A leucine in a loop of urease accessory protein UreF, from Alphaproteobacteria, was the hub of this binding site: all three CDR loops of the starting nanobody touched it. The structures and outcomes here were computed rather than measured, each effect coming from a comparison of predicted interfaces.

Target sequence: MTTGLLLRAFQHVDSQFPSGGFAFSQGLEAASQLQDLLGPFDPETSVTVQINNRWAGADRVALVRAYRCGGDLSTLAEVDAEVEASTCNDLLRAGSRRNGIGLLTSHARIGRPEASRYREMIRSSLAFGHLTVVQGLIWRSLGIDESTAILMSGYQAATSLTTAAIRLGLVGAIEAQVVLERSLDRVAALADDPVATGQPLQSFIPLSEIAVAMHGTSGQRLFSN

Starting nanobody: QVQLVESGGGSAQPGGSLRLSCAVSGSTSGIFVMGWFRQAPGKQRELVARIYRATGSTNYADSVKGRFTISRDNGWNTVYLQSNSLKPEDSAVYYCNVATYNFLFQDTNEYWGQGTQVTVSS

A model of the two together, with the target as the first chain:
Amino acid sequence: MTTGLLLRAFQHVDSQFPSGGFAFSQGLEAASQLQDLLGPFDPETSVTVQINNRWAGADRVALVRAYRCGGDLSTLAEVDAEVEASTCNDLLRAGSRRNGIGLLTSHARIGRPEASRYREMIRSSLAFGHLTVVQGLIWRSLGIDESTAILMSGYQAATSLTTAAIRLGLVGAIEAQVVLERSLDRVAALADDPVATGQPLQSFIPLSEIAVAMHGTSGQRLFSN
Amino acid sequence: QVQLVESGGGSAQPGGSLRLSCAVSGSTSGIFVMGWFRQAPGKQRELVARIYRATGSTNYADSVKGRFTISRDNGWNTVYLQSNSLKPEDSAVYYCNVATYNFLFQDTNEYWGQGTQVTVSS
């Protein structure tokens, strides 16, 4: 990948475009709200569970499958429909569509023809516009290679989770950087896992994943303490 | 060119069932999705159900989930809508819809049937 393409990758992980953080921050926020029922949880464990499961088995797989569609927008719409069907939570499903359509609209306004074409398919109700699907389309059309696109997606997941943890008062700023560094190591390791043609999206129910991340002791107001 | 002919509409009692059919003919090789829309008097046309060719994935309007089932034959010559537990709110003209994608021109085309009336007595 050229230096120019690497700098473009940096641009697209910047907060100027809608990112994948909505789904990850919703999971972490739900965990902080369940603390009274399930006891205190380790924020780093919750971040790790989200990366190992939601990102690695669902978002990463959808991104790669969308990326590999190339310019075939009908096959892209098929991946989009599968993300729609496999996303059980109404808020996460709507948020994914909102963020994906926002990203697509930004690129259509910049004058990217594939963004304009897919946006028209969504307006015609032929596609949904899920964020991971739109990212696969757009990042490929920019010339970003598949391995870099996977890392961009994982970086956004890790940064979104650690940013949400700071906002929720679960970690301090220094601790968040340590958690982020470890999370990025995990992203790098998981990014090498192959994605098979047609690999199904892993089912993810945020509450059940949060429950797995929580280990024991009860405590109200942990994050206010 | 794709031609669509709906059938199976008619009247039903609340709680009853109807099975709509759409015969698909013409140049069908580019079809990637088929579906059903409906339009009640004074309302906008709305999606009821869709089925995607390659994955078999289906999508339903919330108002019909669990009551309606979309299916198709193996040759993509017919798409069906099995409509169970009908309510007066389901009364509308039901339209068959298909979409094609052309790689050479990178465009989509949509085709619509003439519609078939479904009336559920109150």

Residues were numbered sequentially along each chain, without an antibody scheme. Around that leucine, target Leu126, gathered binder residues including Phe32 (CDR1), Tyr52 (CDR2) and Ala99 (CDR3). CDR2 also lay along the target helix bearing Glu78 and Ala81, while CDR3 reached target Gly71 to Ser74. Each mutant of the binder was made from, and compared with, the best design so far, called the reference.

## Mutant 1: Thr58Tyr

Thr58Tyr, in CDR2, reduced predicted binding. The threonine had only grazed target Ala85, and the mutant could not be placed reliably, so the contacts did not explain the loss.

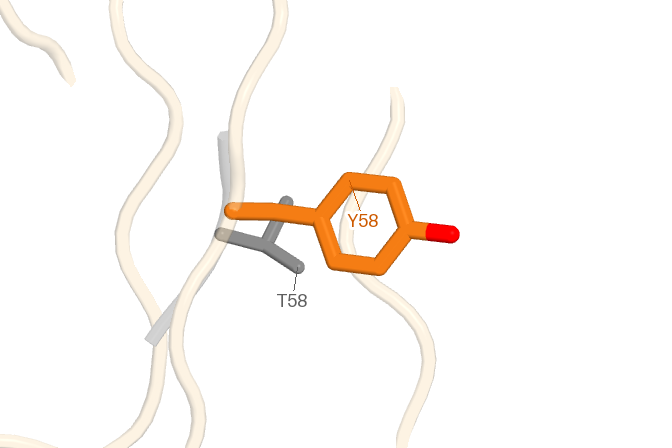
Thr58Tyr, with no target residue near enough to draw; close-ups show old side chains in gray, new ones in orange and target residues in blue. Each close-up shows one of several predicted models, with close polar atoms joined by dashes; the text goes by what most predictions agree on, which may be fewer bonds.

## Mutant 2: Ser57Val

Ser57Val, also in CDR2, greatly improved predicted binding. Serine had rested against target Ala81, whereas valine reached Glu82 as well. Binder Asn59 gained a hydrogen bond to the Ala81 backbone, although binder Tyr101 lost one to target Gly71. A small, branched nonpolar group probably suited the alanine methyl and the carbon stem of the glutamate better than a hydroxyl did. This mutant became the reference.

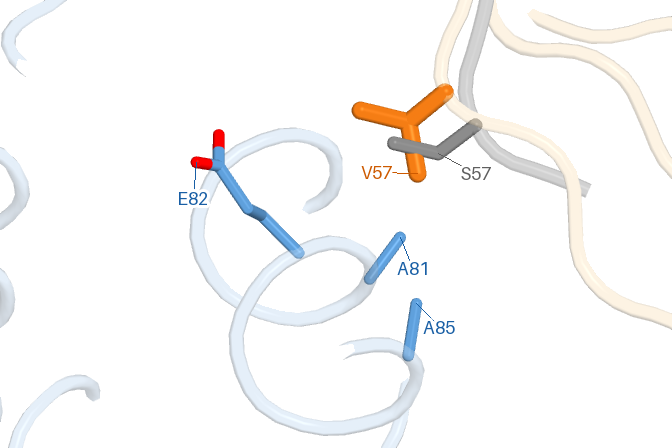
Ser57Val beside target Ala81, Glu82 and Ala85.

## Mutant 3: Ala54Arg, Tyr101Leu, Thr108Ala

Ala54Arg in CDR2, with Tyr101Leu and Thr108Ala in CDR3, gave a poorer predicted binder. Arg54 formed a salt bridge with target Glu78, and Leu101 added contact with target Met121. However, Ala108 gave up most of the threonine's packing against Met121 and Leu126, binder Phe103 left target Asp72, and binder Gln106 moved from target Arg117 to Leu73. These losses may have outweighed the salt bridge.

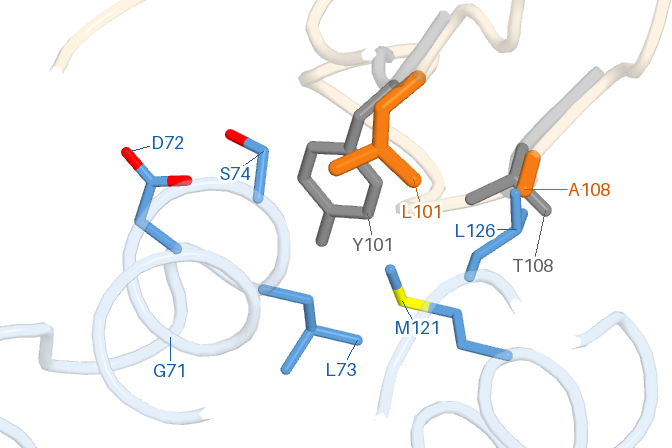
Tyr101Leu and Thr108Ala with target Gly71 to Ser74, Met121 and Leu126.

## Mutant 4: Tyr52Trp

Predicted binding was reduced by Tyr52Trp. Tyrosine had lain against target Ala77, Glu78 and Ala81 while hydrogen bonding to the Leu126 backbone. Tryptophan reached target Phe128 but lost Ala77 and that bond. Binder Val57 also lost Glu82, and Asn59 its bond to Ala81, suggesting that the larger ring unsettled its neighbours.

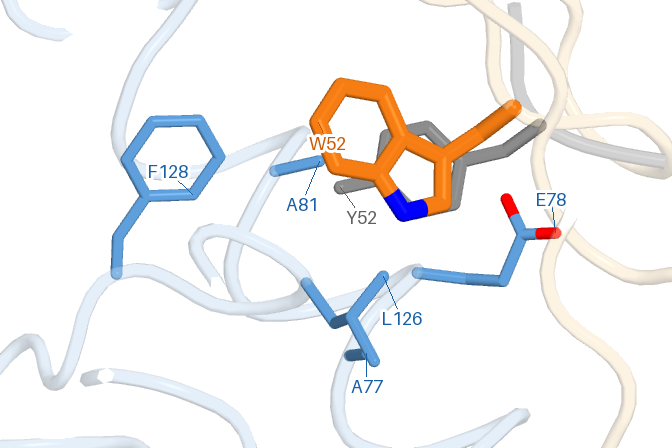
Tyr52Trp among target Ala77, Glu78, Ala81, Leu126 and Phe128.

## Mutant 5: Phe32Tyr, Val57His, Gln106Gly

Together, Phe32Tyr, Val57His and Gln106Gly sharply reduced predicted binding, leaving no dependable model of the complex. In the reference, Phe32 had touched target Ser74, Met121 and Leu126, Val57 had covered Ala81 and Glu82, and Gln106 had hydrogen bonded to Arg117. Added polarity at two packing positions could have hurt, as could removing the glutamine side chain.

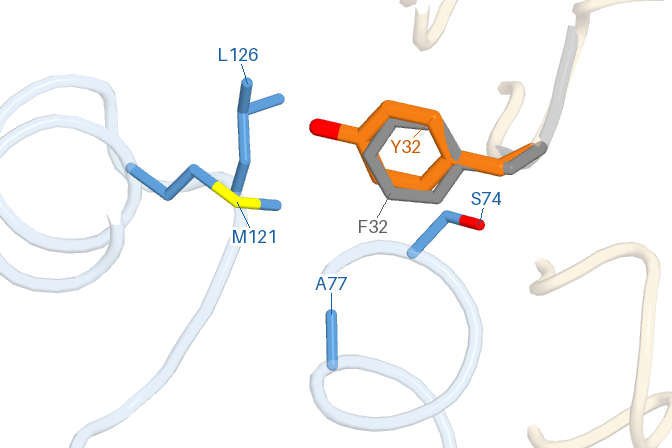
Phe32Tyr laid onto the reference pose, with target Ser74, Ala77, Met121 and Leu126.

## Mutant 6: Tyr101Lys

The Tyr101Lys mutant was a poorer predicted binder. The ring had spanned target Leu73 and Ser74, but lysine kept only Ser74. Binder Phe103 lost Asp72, Phe32 lost Leu126, and Gln106 lost its hydrogen bond to Arg117. Despite the nearby aspartate, a flexible positive side chain apparently could not replace a broad ring.

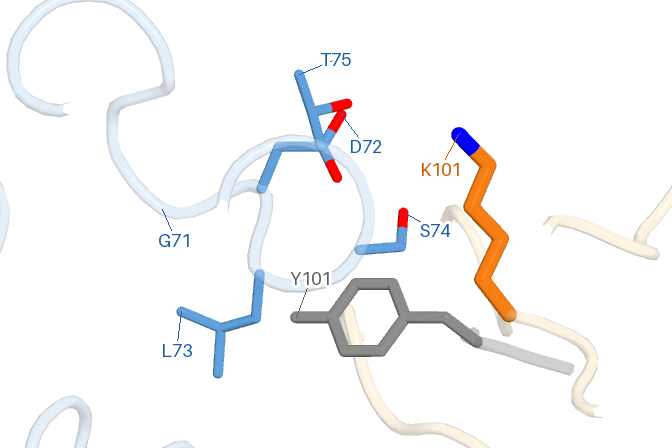
Tyr101Lys beside target Gly71 to Thr75.

## Mutant 7: Val57Ser, Ala99Asp, Asp107Phe

Combining Val57Ser with Ala99Asp and Asp107Phe in CDR3 produced a much poorer predicted binder, whose position on the target was uncertain. The first mutation undid the earlier gain, and the second put a charge where alanine had met the nonpolar target Leu126. Either was a plausible cause, though Asp107Phe, at a position without steady target contact, could not be excluded.

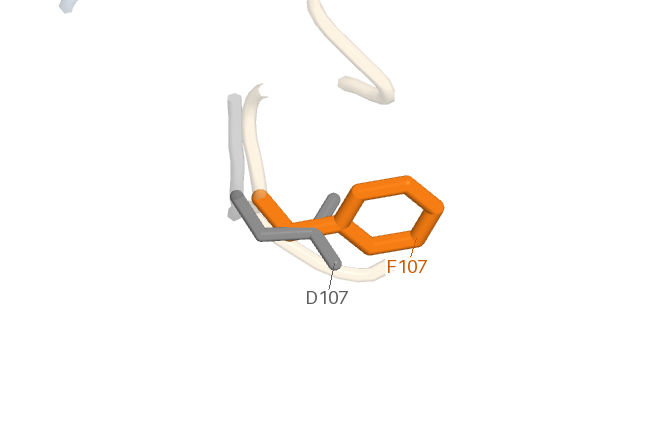
Asp107Phe laid onto the reference pose, with no target residue close enough to draw.

## Mutant 8: Tyr52Ile

With Tyr52Ile, predicted binding was greatly reduced, and no reliable complex emerged. Isoleucine is shorter than tyrosine and has no hydroxyl, so it presumably could not bridge from target Ala77, Glu78 and Ala81 to the Leu126 backbone. Nonpolar character alone seemed insufficient here.

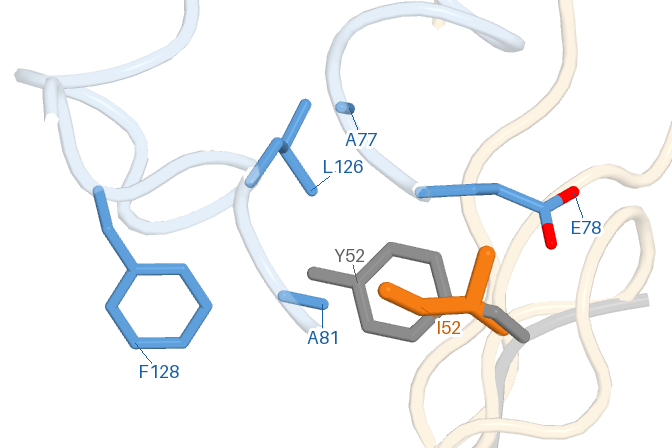
Tyr52Ile overlaid on the reference pose, with target Ala77, Glu78, Ala81, Leu126 and Phe128.

## Mutant 9: Phe32Lys

Phe32Lys made a far poorer predicted binder that could not be positioned with confidence. The phenyl ring had sat against target Ser74, Met121 and Leu126. Lysine would remove that flat surface and bring a charge into a largely nonpolar patch, where shedding its water was likely to be costly.

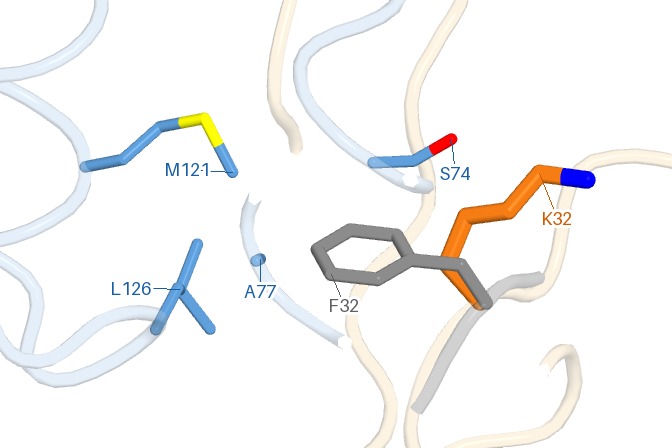
Phe32Lys overlaid on the reference pose, near target Ser74, Ala77, Met121 and Leu126.

## Mutant 10: Phe32Trp, Val57Lys, Thr108Pro

Phe32Trp, Val57Lys and Thr108Pro strongly reduced predicted binding. Without a trustworthy model, the causes remained conjecture. Tryptophan may have crowded target Met121 and Leu126, lysine may have fitted less snugly than valine against Ala81, and proline may have distorted CDR3.

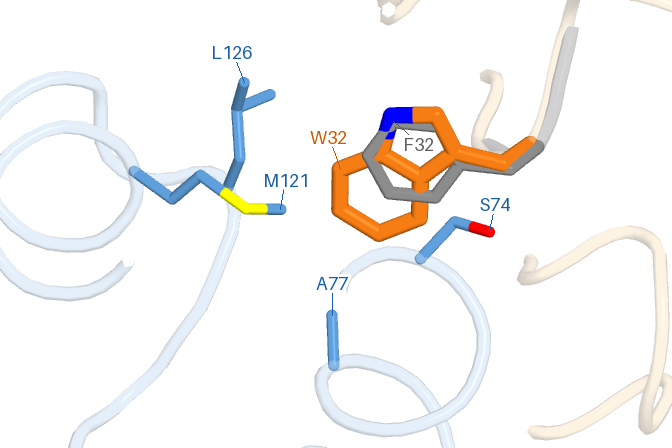
Phe32Trp placed on the reference pose, with target Ser74, Ala77, Met121 and Leu126.

## Mutant 11: Tyr52Trp, Ala54Ser, Thr55Ser

Tyr52Trp, Ala54Ser and Thr55Ser, all in CDR2, improved predicted binding. Trp52 again traded target Ala77 and the Leu126 bond for Phe128. Both serines kept their positions' hydrogen bonds to target Glu78, with Ser54 now packing against it and Ser55 shifting its packing to Glu82. The backbone of binder Arg53 also bonded to Glu78, and this time Val57 retained Glu82.

Since tryptophan alone had reduced predicted binding, one or both serines probably helped the loop accommodate it. A mutation's value can depend on its neighbours. All three were carried into the new reference.

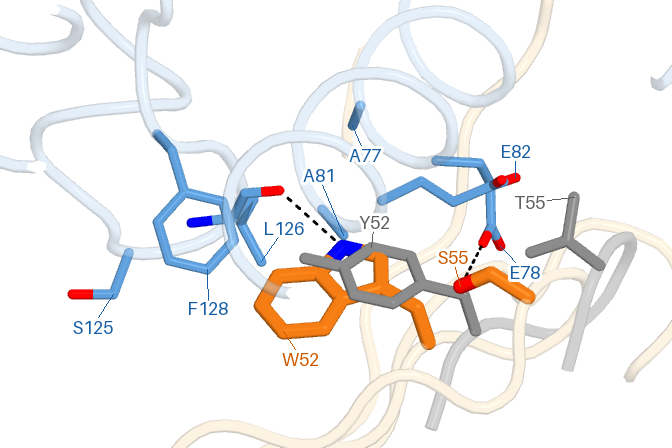
Tyr52Trp and Thr55Ser with target residues including Glu78, Ala81, Glu82, Leu126 and Phe128.

## Mutant 12: Arg50Tyr, Arg53Gln, Tyr101Val

Arg50Tyr and Arg53Gln in CDR2, joined by Tyr101Val, yielded a much poorer predicted binder with no convincing placement. Arg50 had hydrogen bonded to the backbone of target Ser125, and Tyr101 had covered Asp72 to Ser74 and bonded to Gly71. Valine probably lacked that reach, and removing two positive charges near an acidic helix may also have mattered.

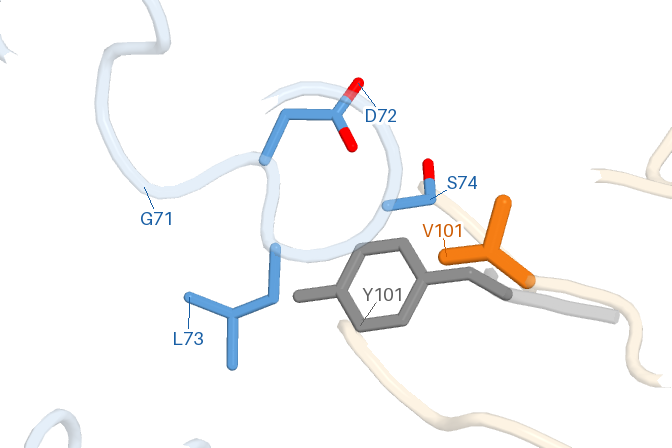
Tyr101Val placed on the reference pose, beside target Gly71 to Ser74.

## Mutant 13: Asn59Tyr

Asn59Tyr, in CDR2, gave a better predicted binder. Both side chains touched target Phe128, but an aromatic ring plausibly made a broader, less polar partner for it than an amide. Binder Arg50 also gained a hydrogen bond to the backbone of target Ser124. Tyr59 was kept in the reference.

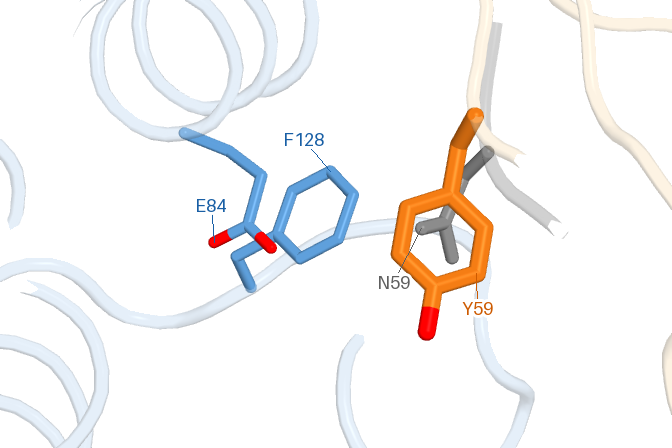
Asn59Tyr next to target Glu84 and Phe128.

## Mutant 14: Trp52Phe, Val57Ser, Gln106Glu

After Trp52Phe, Val57Ser and Gln106Glu, predicted binding was greatly reduced. Phenylalanine still packed against the helix and Phe128, but could not donate the hydrogen bond that Trp52 made to the target Leu126 backbone in this reference. Ser57 lost target Glu82, and binder Arg50 lost Ser124. A new salt bridge from Glu106 to target Arg117 evidently did not compensate.

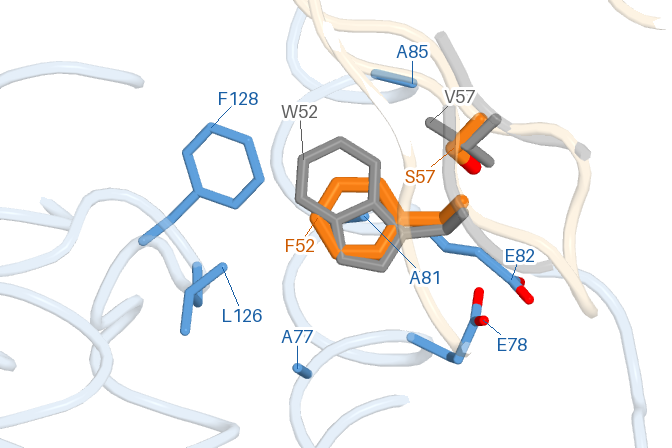
Trp52Phe and Val57Ser with target residues including Glu78, Ala81, Glu82, Leu126 and Phe128.

## Mutant 15: Arg50Gln, Tyr101Asp, Phe103Tyr

The mutant carrying Arg50Gln, Tyr101Asp and Phe103Tyr was a far poorer predicted binder. Gln50 held the backbone of target Ser125 but not Ser124, Tyr103 lost target Gly71, and binder Trp52 lost its bond to Leu126. Asp101 hydrogen bonded to target Ser74, yet left Leu73 and sat close to Asp72. Repulsion between the two aspartates probably contributed, though it was not tested separately.

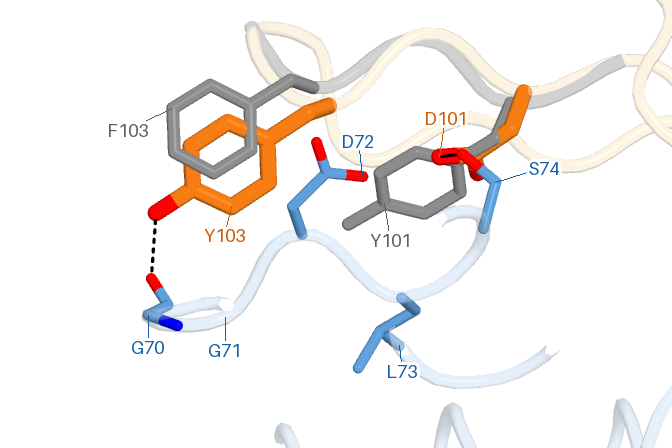
Tyr101Asp and Phe103Tyr beside target Gly70 to Ser74.

## What the predictions favored

The best design combined Tyr52Trp, Ala54Ser, Thr55Ser, Ser57Val and Asn59Tyr. It was a far better predicted binder than the start, with a confidently modelled interface.

Final nanobody: QVQLVESGGGSAQPGGSLRLSCAVSGSTSGIFVMGWFRQAPGKQRELVARIWRSSGVTYYADSVKGRFTISRDNGWNTVYLQSNSLKPEDSAVYYCNVATYNFLFQDTNEYWGQGTQVTVSS

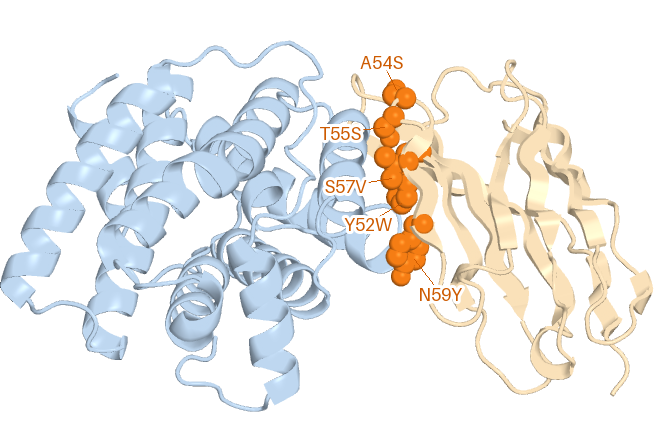
The final complex, with the target pale blue, the binder pale orange and side chains changed from the start as orange spheres.

Every retained mutation lay in CDR2. There the predictions favored a compact nonpolar residue at binder position 57, against target Ala81 and Glu82, and an aromatic at 59, against Phe128. Position 52 appeared to need a ring able to donate a hydrogen bond, with tryptophan favored only alongside serines at 54 and 55, in the turn that held target Glu78.

The best models also kept binder Phe32 against target Met121 and Leu126, Arg50 bonded to the Ser124 and Ser125 backbones, and Tyr101 and Phe103 over Gly71 to Ser74. The predictions argued against lysine at binder position 32 or 101, isoleucine at 52 and tyrosine at 58. Less directly, the combined mutations cautioned against placing an acid beside target Asp72 or Leu126, and against giving up close packing and hydrogen bonds in exchange for a salt bridge.